A phenylalanine on one of the target's helices is the landmark of this site, with leucines and aspartates nearby and a loop running on from it. The target is a DUF4260 domain-containing protein from Streptomycetaceae, possibly one domain of the full protein.

Target sequence: MPEYSATRTAPRPDPVDRLLDEAFPPAPAPDRLPWDSWTWRHPVGRVLSAGLGLGALALGAALGGLTTWTYWVALLAPDTALFYDLANAGPEMGQLSPKAARLYNLLHHPALPAAVITLGVTTFGQPLVVGGLAWLAHVALDRSFGYGKRLPDGRRC

Starting design, a 63-residue minibinder: DEARFIAFIFEVHFLARELFNGGDISDEELERKAAILKALQPDLGRRFVRMFRDLYRRMRRNR

The predicted pose of the binder on its target:
Amino acid sequence: MPEYSATRTAPRPDPVDRLLDEAFPPAPAPDRLPWDSWTWRHPVGRVLSAGLGLGALALGAALGGLTTWTYWVALLAPDTALFYDLANAGPEMGQLSPKAARLYNLLHHPALPAAVITLGVTTFGQPLVVGGLAWLAHVALDRSFGYGKRLPDGRRC
Amino acid sequence: DEARFIAFIFEVHFLARELFNGGDISDEELERKAAILKALQPDLGRRFVRMFRDLYRRMRRNR
């Protein structure tokens, strides 16, 4: 299994890899879970996440989302991170590459759909409102299934 | 047609979610989903099935 830095194409001494690791250190493995881990790890958190996700999905539909392309694209788009950097996925079952984990955590961060909803309500109108609601619903429903943030090495937590 | 392509997109996403977020997918289940992908899109399905099989085998070896 190639390492993240293993875009190496030929045998070479590892002093370059050491310099790159010193300049761009890999994130340390966390000794503890993210502060919001209860929202996908604890039964109460999962129930609340389900309520939020279903509520966002239903509100988006009530606002015309079922006939709005942004609603459907936003439901699928956060998971495009799963296809990023597939050559470096693993070695454990379900483990993303470190790059994919960073993109995954970005696209599943609830602040981004919240910002999109806000921009839709204040400035750009219904397509962003329903798109943001669908995006929020995706993130929250994932948490209701037990899927939350990825560790820096790409493992689930 | 358009419906088959949309179904293919959903099936590709659901299989990826099963590999990365879900539980332990069996060899039999992977092949069943591979047949569905190829039925929905013969050429594109074969390319994605090869990708998913390679990924699955890498992860399975390390269990």

All structures and outcomes here come from computation, not experiment. Every edit is to the binder, and each variant is compared with the template, the best design so far.

## Positions 13 and 55

Q: What do His13Trp and Leu55Tyr do together?

A: They are predicted to boost binding, and both enter the template. In helix 1, His13 rests only against target Asp79, whereas the larger Trp13 covers Leu76, Asp79, Thr80 and Phe83 and hydrogen-bonds to the Leu76 backbone. In helix 3, Leu55 hardly reaches the target, while Tyr55 lies against its Leu86 and Met93 and hydrogen-bonds to the Gly94 backbone. Either ring, or both, could explain the gain.

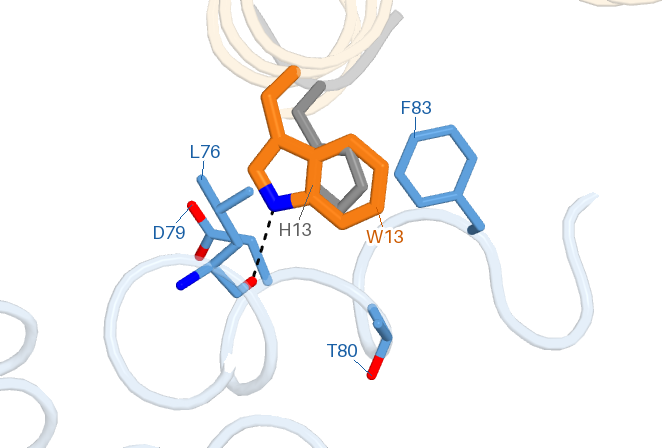
His13Trp beside target Leu76, Asp79, Thr80 and Phe83, with the old side chain gray, the new one orange and target residues blue. Here and below, any dashes link polar atoms that lie close in one sampled model; a bond that most other predictions lack is treated as absent in the text.

## Positions 51 and 59

Q: How do Met51Trp and Met59Tyr fare in helix 3?

A: Predicted affinity decreases sharply. Trp51 meets the same target residues as methionine, Phe83 and Leu86. Tyr59 shifts along the target loop from Ala89 toward Pro91 and Glu92, hydrogen-bonding to the Gly90 backbone. Binder Val12 loses target Phe83 and Tyr55 loses Leu86, so the added bulk may disturb neighboring contacts.

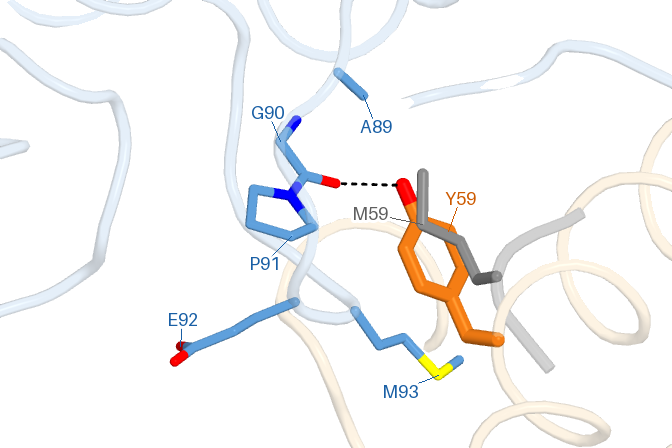
Met59Tyr with target residues Ala89 through Met93.

## Positions 51 and 62

Q: What about Met51Tyr with Asn62Glu?

A: This is a much poorer predicted binder, with no reliable placement on the target. Met51 normally lies against target Phe83 and Leu86, while Asn62 only grazes Pro91. A rigid ring may fit where flexible methionine sits less easily, though the added charge could also matter.

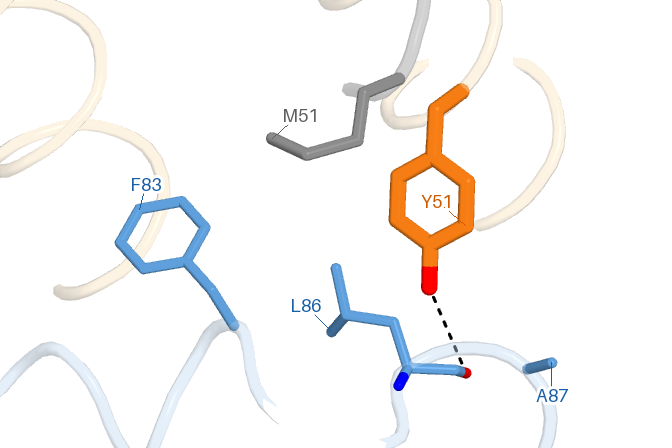
Met51Tyr with target Phe83, Leu86 and Ala87.

## Positions 19 and 20

Q: What follows from Leu19Ile and Phe20Leu in helix 1?

A: They are predicted to diminish binding greatly, and the docking becomes uncertain. Leu19 is marginal to the interface, but Phe20 nestles among target Leu82, Phe83 and Leu86, its backbone hydrogen-bonded to Arg150. Leucine may be too small to fill that hydrophobic space.

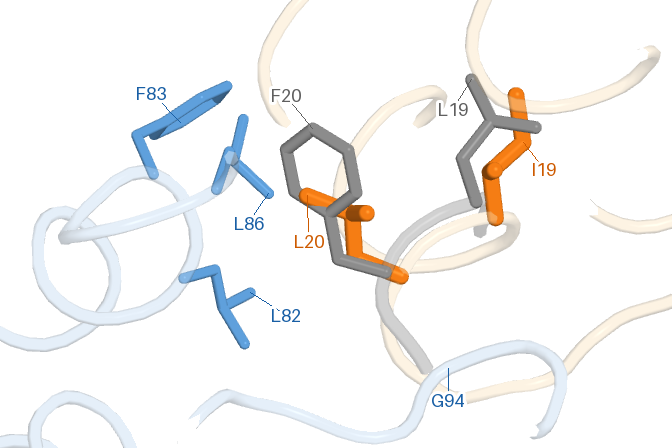
Phe20Leu and Leu19Ile with target Leu82, Phe83, Leu86 and Gly94.

## Positions 20 and 58

Q: How does Phe20Trp fare alongside Arg58Gln?

A: Predicted affinity decreases steeply, and no dependable complex emerges. Tryptophan may overfill the space that holds Phe20. Glutamine, shorter and uncharged, may also miss the hydrogen bonds Arg58 makes to the backbone of target Leu86 and Ala89.

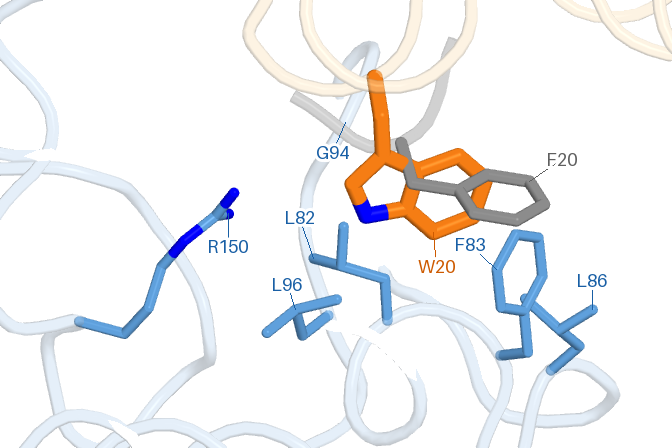
Phe20Trp with target Leu82, Phe83, Leu86, Gly94, Leu96 and Arg150.

## Positions 10 and 55

Q: What is the effect of Phe10His and Tyr55Phe?

A: The variant is a far poorer predicted binder whose position is unresolved. Histidine is a more polar partner than Phe10 for target Trp72. Phe55 lacks the hydroxyl that can bond to the target's Gly94 backbone. Either change could be responsible.

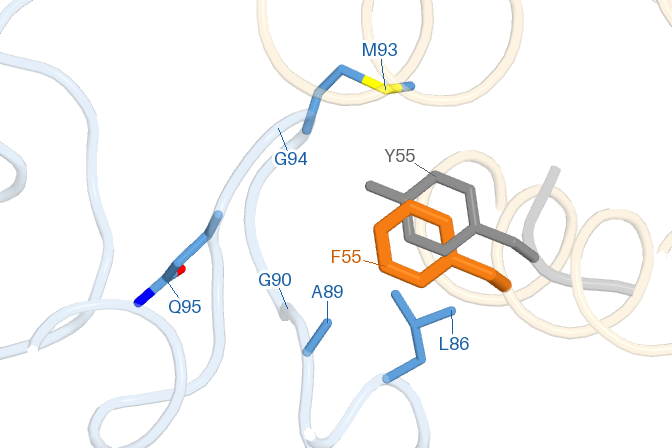
Tyr55Phe with target Leu86, Ala89, Gly90, Met93, Gly94 and Gln95.

## Positions 23 and 55

Q: And Gly23Tyr with Tyr55Met?

A: The pair is predicted to diminish binding markedly. Tyr23, in a binder loop, finds no lasting contact. Met55 touches only target Ala89, giving up Leu86, Met93 and the Gly94 hydrogen bond. Binder Phe20 and Met51 both lose target Phe83, suggesting that the hydrophobic center rearranges.

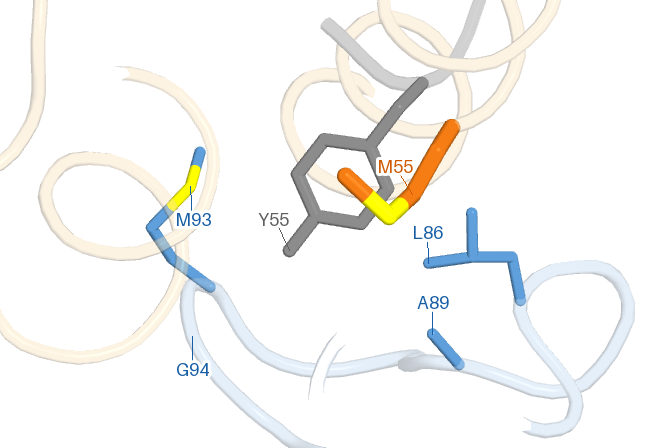
Tyr55Met with target Leu86, Ala89, Met93 and Gly94.

## Positions 13 and 20

Q: What happens with Trp13Phe and Phe20Gln?

A: Predicted affinity decreases by a wide margin. Phe13 reaches target His138 but loses Thr80, Phe83 and, lacking a ring NH, the bond to Leu76. Gln20 hydrogen-bonds to target Tyr104, Arg150 and Arg156 while leaving Phe83 and Leu86. The new polar contacts apparently cannot replace the lost hydrophobic cover.

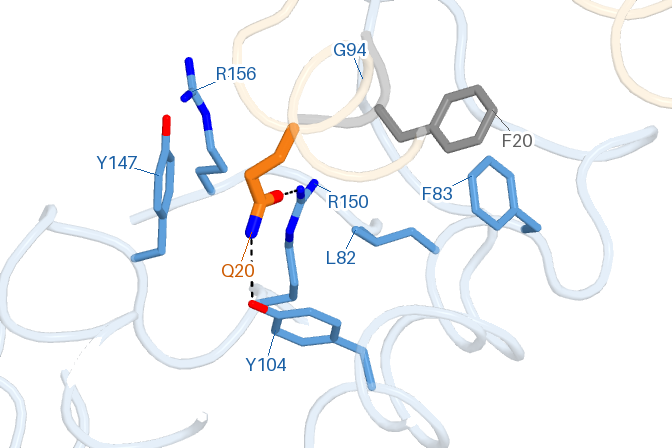
Phe20Gln with target Leu82, Phe83, Gly94, Tyr104, Tyr147, Arg150 and Arg156.

## Positions 17 and 59

Q: What comes of Arg17Pro and Met59Val?

A: A much poorer predicted binder results, with no trustworthy docking. Proline cannot form Arg17's salt bridges to target Asp79 and Asp142, and it tends to break helices. Valine also has less reach than Met59, which spans target Ala89, Gly90 and Met93.

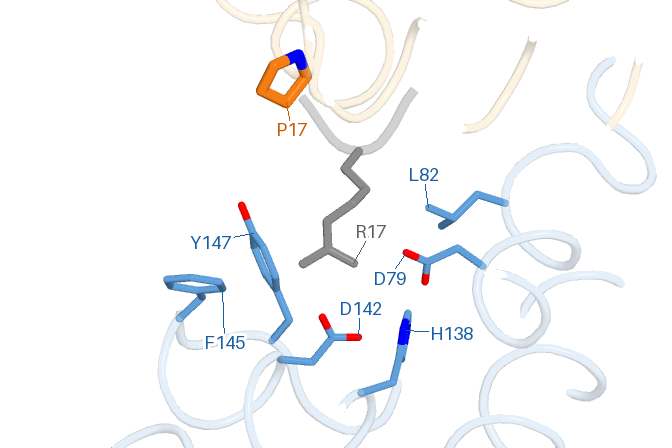
Arg17Pro, laid onto the earlier design's pose, with target Asp79, Leu82, His138, Asp142, Phe145 and Tyr147.

## Positions 59 and 60

Q: How do Met59Trp and Arg60Lys compare with the template?

A: They are predicted to diminish binding substantially. Trp59 trades target Ala89 and Gly90 for Glu92, and Lys60 loses an already faint contact. Binder Tyr55 comes away from target Leu86 and Met93, which suggests that the two large rings compete for room.

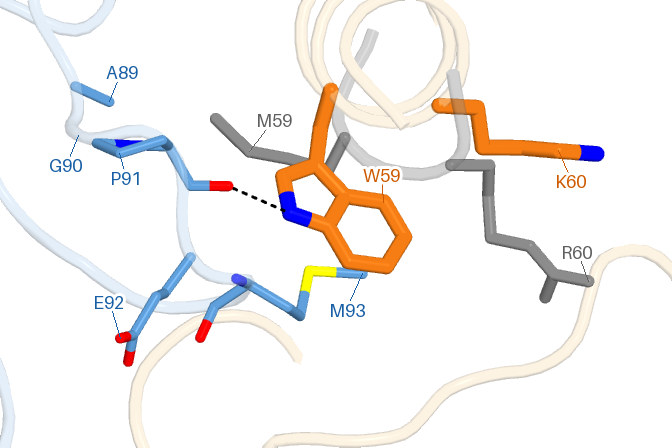
Met59Trp and Arg60Lys with target residues Ala89 through Met93.

## Positions 10 and 17

Q: What do Phe10Glu and Arg17Ile change?

A: Predicted affinity decreases heavily, leaving the binding mode in doubt. Glutamate replaces the aromatic partner of target Trp72, and isoleucine offers no positive charge to Asp79 and Asp142. The helix 1 face probably loses both hydrophobic and electrostatic support.

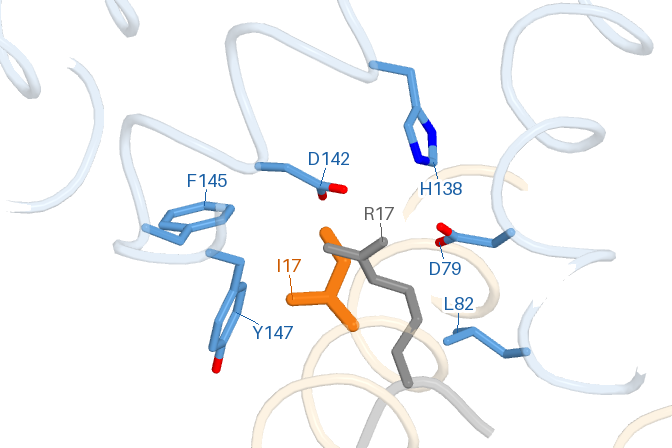
Arg17Ile with target Asp79, Leu82, His138, Asp142, Phe145 and Tyr147.

## Positions 13 and 21

Q: Where do Trp13His and Asn21Leu lead?

A: Predicted binding is about unchanged, so the template stays. His13 covers less surface but hydrogen-bonds to target Asp79. Leu21 gives up asparagine's contacts with target Tyr147 and Arg156, settles against Leu82 and Tyr104, and bonds to Arg150 through its backbone. The new contacts may offset those lost.

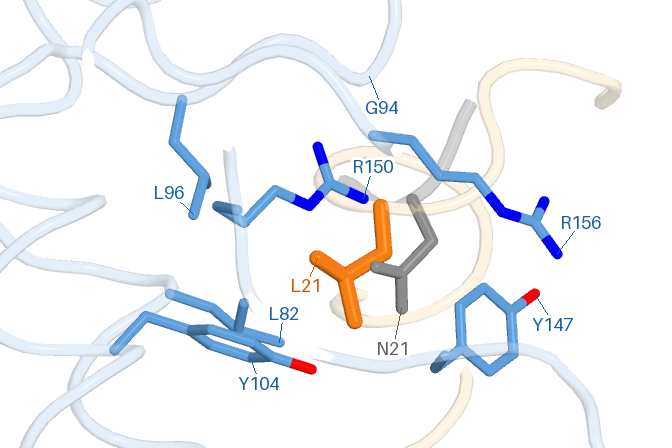
Asn21Leu with target Leu82, Gly94, Leu96, Tyr104, Tyr147, Arg150 and Arg156.

## Positions 48 and 58

Q: What do Phe48Ile and Arg58Gly do in helix 3?

A: They make a considerably poorer predicted binder. Ile48 no longer holds target Phe83, and Gly58 has no side chain to bond to the Leu86 and Ala89 backbone. Glycine may also loosen the helix.

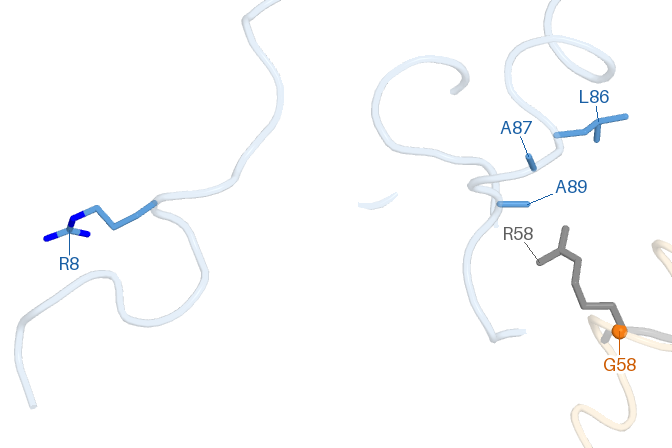
Arg58Gly with target Arg8, Leu86, Ala87 and Ala89.

## Positions 9 and 60

Q: How about Ile9Tyr with Arg60Leu?

A: Predicted affinity decreases drastically, and the binder cannot be placed with confidence. Ile9 only brushes target Leu76, and Arg60 only brushes Met93, so the existing contacts do not explain this result.

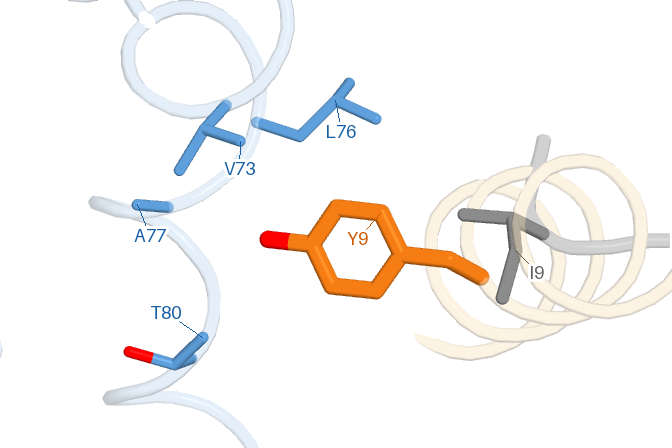
Ile9Tyr with target Val73, Leu76, Ala77 and Thr80.

## Positions 55 and 62

Q: What does Tyr55Phe do when paired with Asn62Ile?

A: The combination is predicted to diminish binding strongly. Position 62 stays at the fringe of target Pro91. Phe55 exchanges target Leu86, Met93 and the Gly94 hydrogen bond for Ala89 alone, and binder Phe20 slips off Phe83. The tyrosine hydroxyl plausibly holds the ring in place.

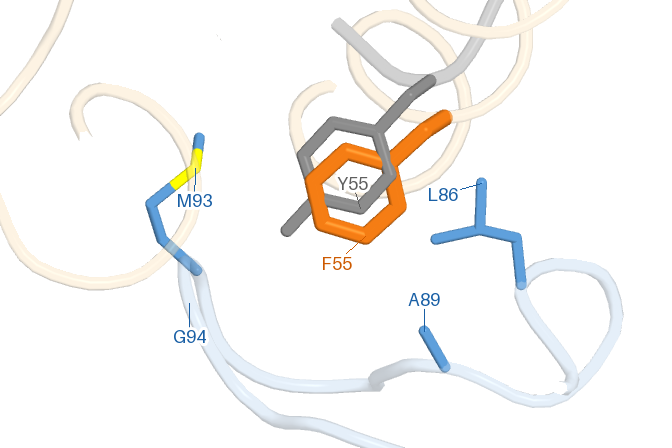
Tyr55Phe with target Leu86, Ala89, Met93 and Gly94.

## Positions 11 and 63

Q: What is the result of Glu11Arg and Arg63Gln?

A: Predicted affinity increases, and both edits join the template. Position 11, in helix 1, has no persistent target contact before or after, and the terminal Gln63 just skims target Met93. The contacts leave the gain unexplained, though the altered charge distribution might contribute.

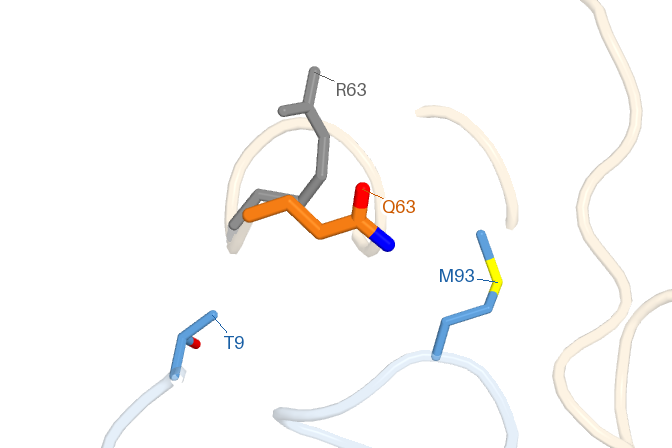
Arg63Gln with target Thr9 and Met93.

## Positions 12 and 13

Q: How do Val12Thr and Trp13His perform?

A: This variant is a far poorer predicted binder. Thr12 still meets target Phe83 but brings a hydroxyl to that nonpolar surface. His13 loses target Thr80, Phe83 and the Leu76 hydrogen bond. Since histidine is tolerated alongside Leu21, its effect may depend on the accompanying edit.

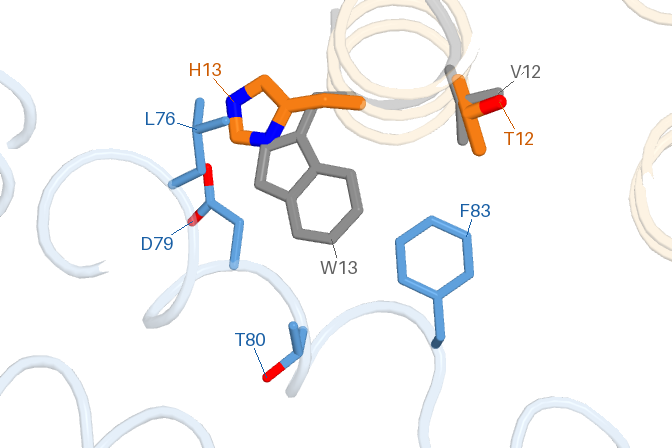
Trp13His and Val12Thr with target Leu76, Asp79, Thr80 and Phe83.

## Positions 37 and 59

Q: What happens when Leu37Ile accompanies Met59Trp?

A: Predicted affinity decreases greatly. Position 37, in helix 2, stays off the interface. Trp59 again leaves target Ala89 and Gly90 for Glu92, while binder Tyr55 loses Leu86 and Phe20 loses Phe83. This fits the idea of crowding between positions 55 and 59.

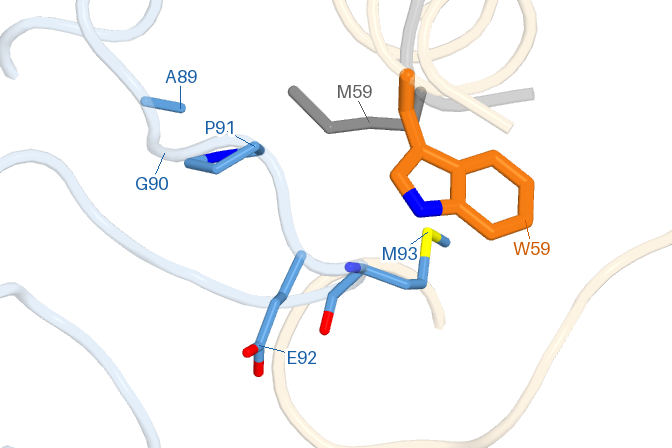
Met59Trp with target residues Ala89 through Met93.

## Positions 55 and 59

Q: And if Met59Trp comes with Tyr55Leu?

A: Predicted binding holds roughly level, and the template is retained. Leu55 makes only glancing contact, but Trp59 now lies on target Glu92, Met93 and Gly94 and hydrogen-bonds to the Gly90 and Glu92 backbone. The smaller neighbor seems to let tryptophan take over tyrosine's role on the loop.

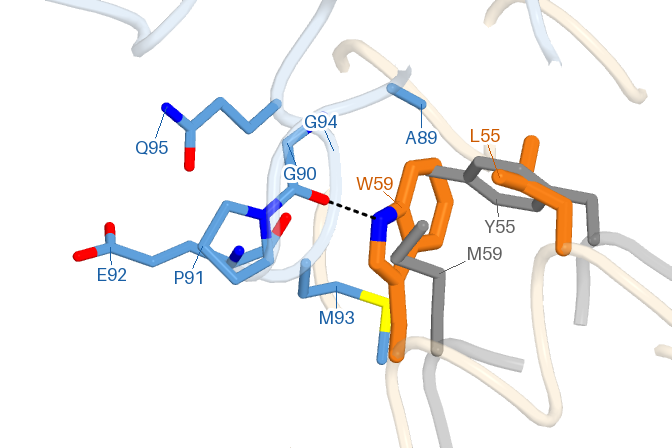
Met59Trp and Tyr55Leu with target residues Ala89 through Gln95.

## What the target wants

The best design carries Glu11Arg, His13Trp, Leu55Tyr and Arg63Gln. It is a better predicted binder than the start, with a confidently modelled interface.

Its sequence: DEARFIAFIFRVWFLARELFNGGDISDEELERKAAILKALQPDLGRRFVRMFRDYYRRMRRNQ

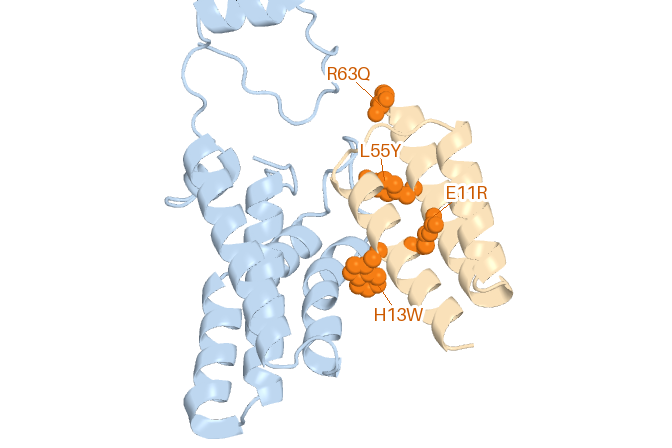
The final complex, with the target pale blue, the binder pale orange and side chains that differ from the start as orange spheres.

Because edits come in pairs, individual roles remain inferences. The predictions favor hydrophobic cover around target Phe83 from binder Val12, Trp13, Ala16, Phe20, Phe48 and Met51, with Phe10 against target Trp72 and Leu76. They favor a positive Arg17 facing target Asp79 and Asp142, while binder position 21 can be asparagine or, alongside His13, leucine.

On the target's loop, they favor backbone hydrogen bonds from binder Arg58 and from one large ring: Tyr55 beside a flexible Met59, or Trp59 beside a smaller Leu55. They argue against large rings at both 55 and 59, a ring at 51, replacing Phe20, swapping Tyr55 for phenylalanine or methionine, and removing either Arg17 or Arg58.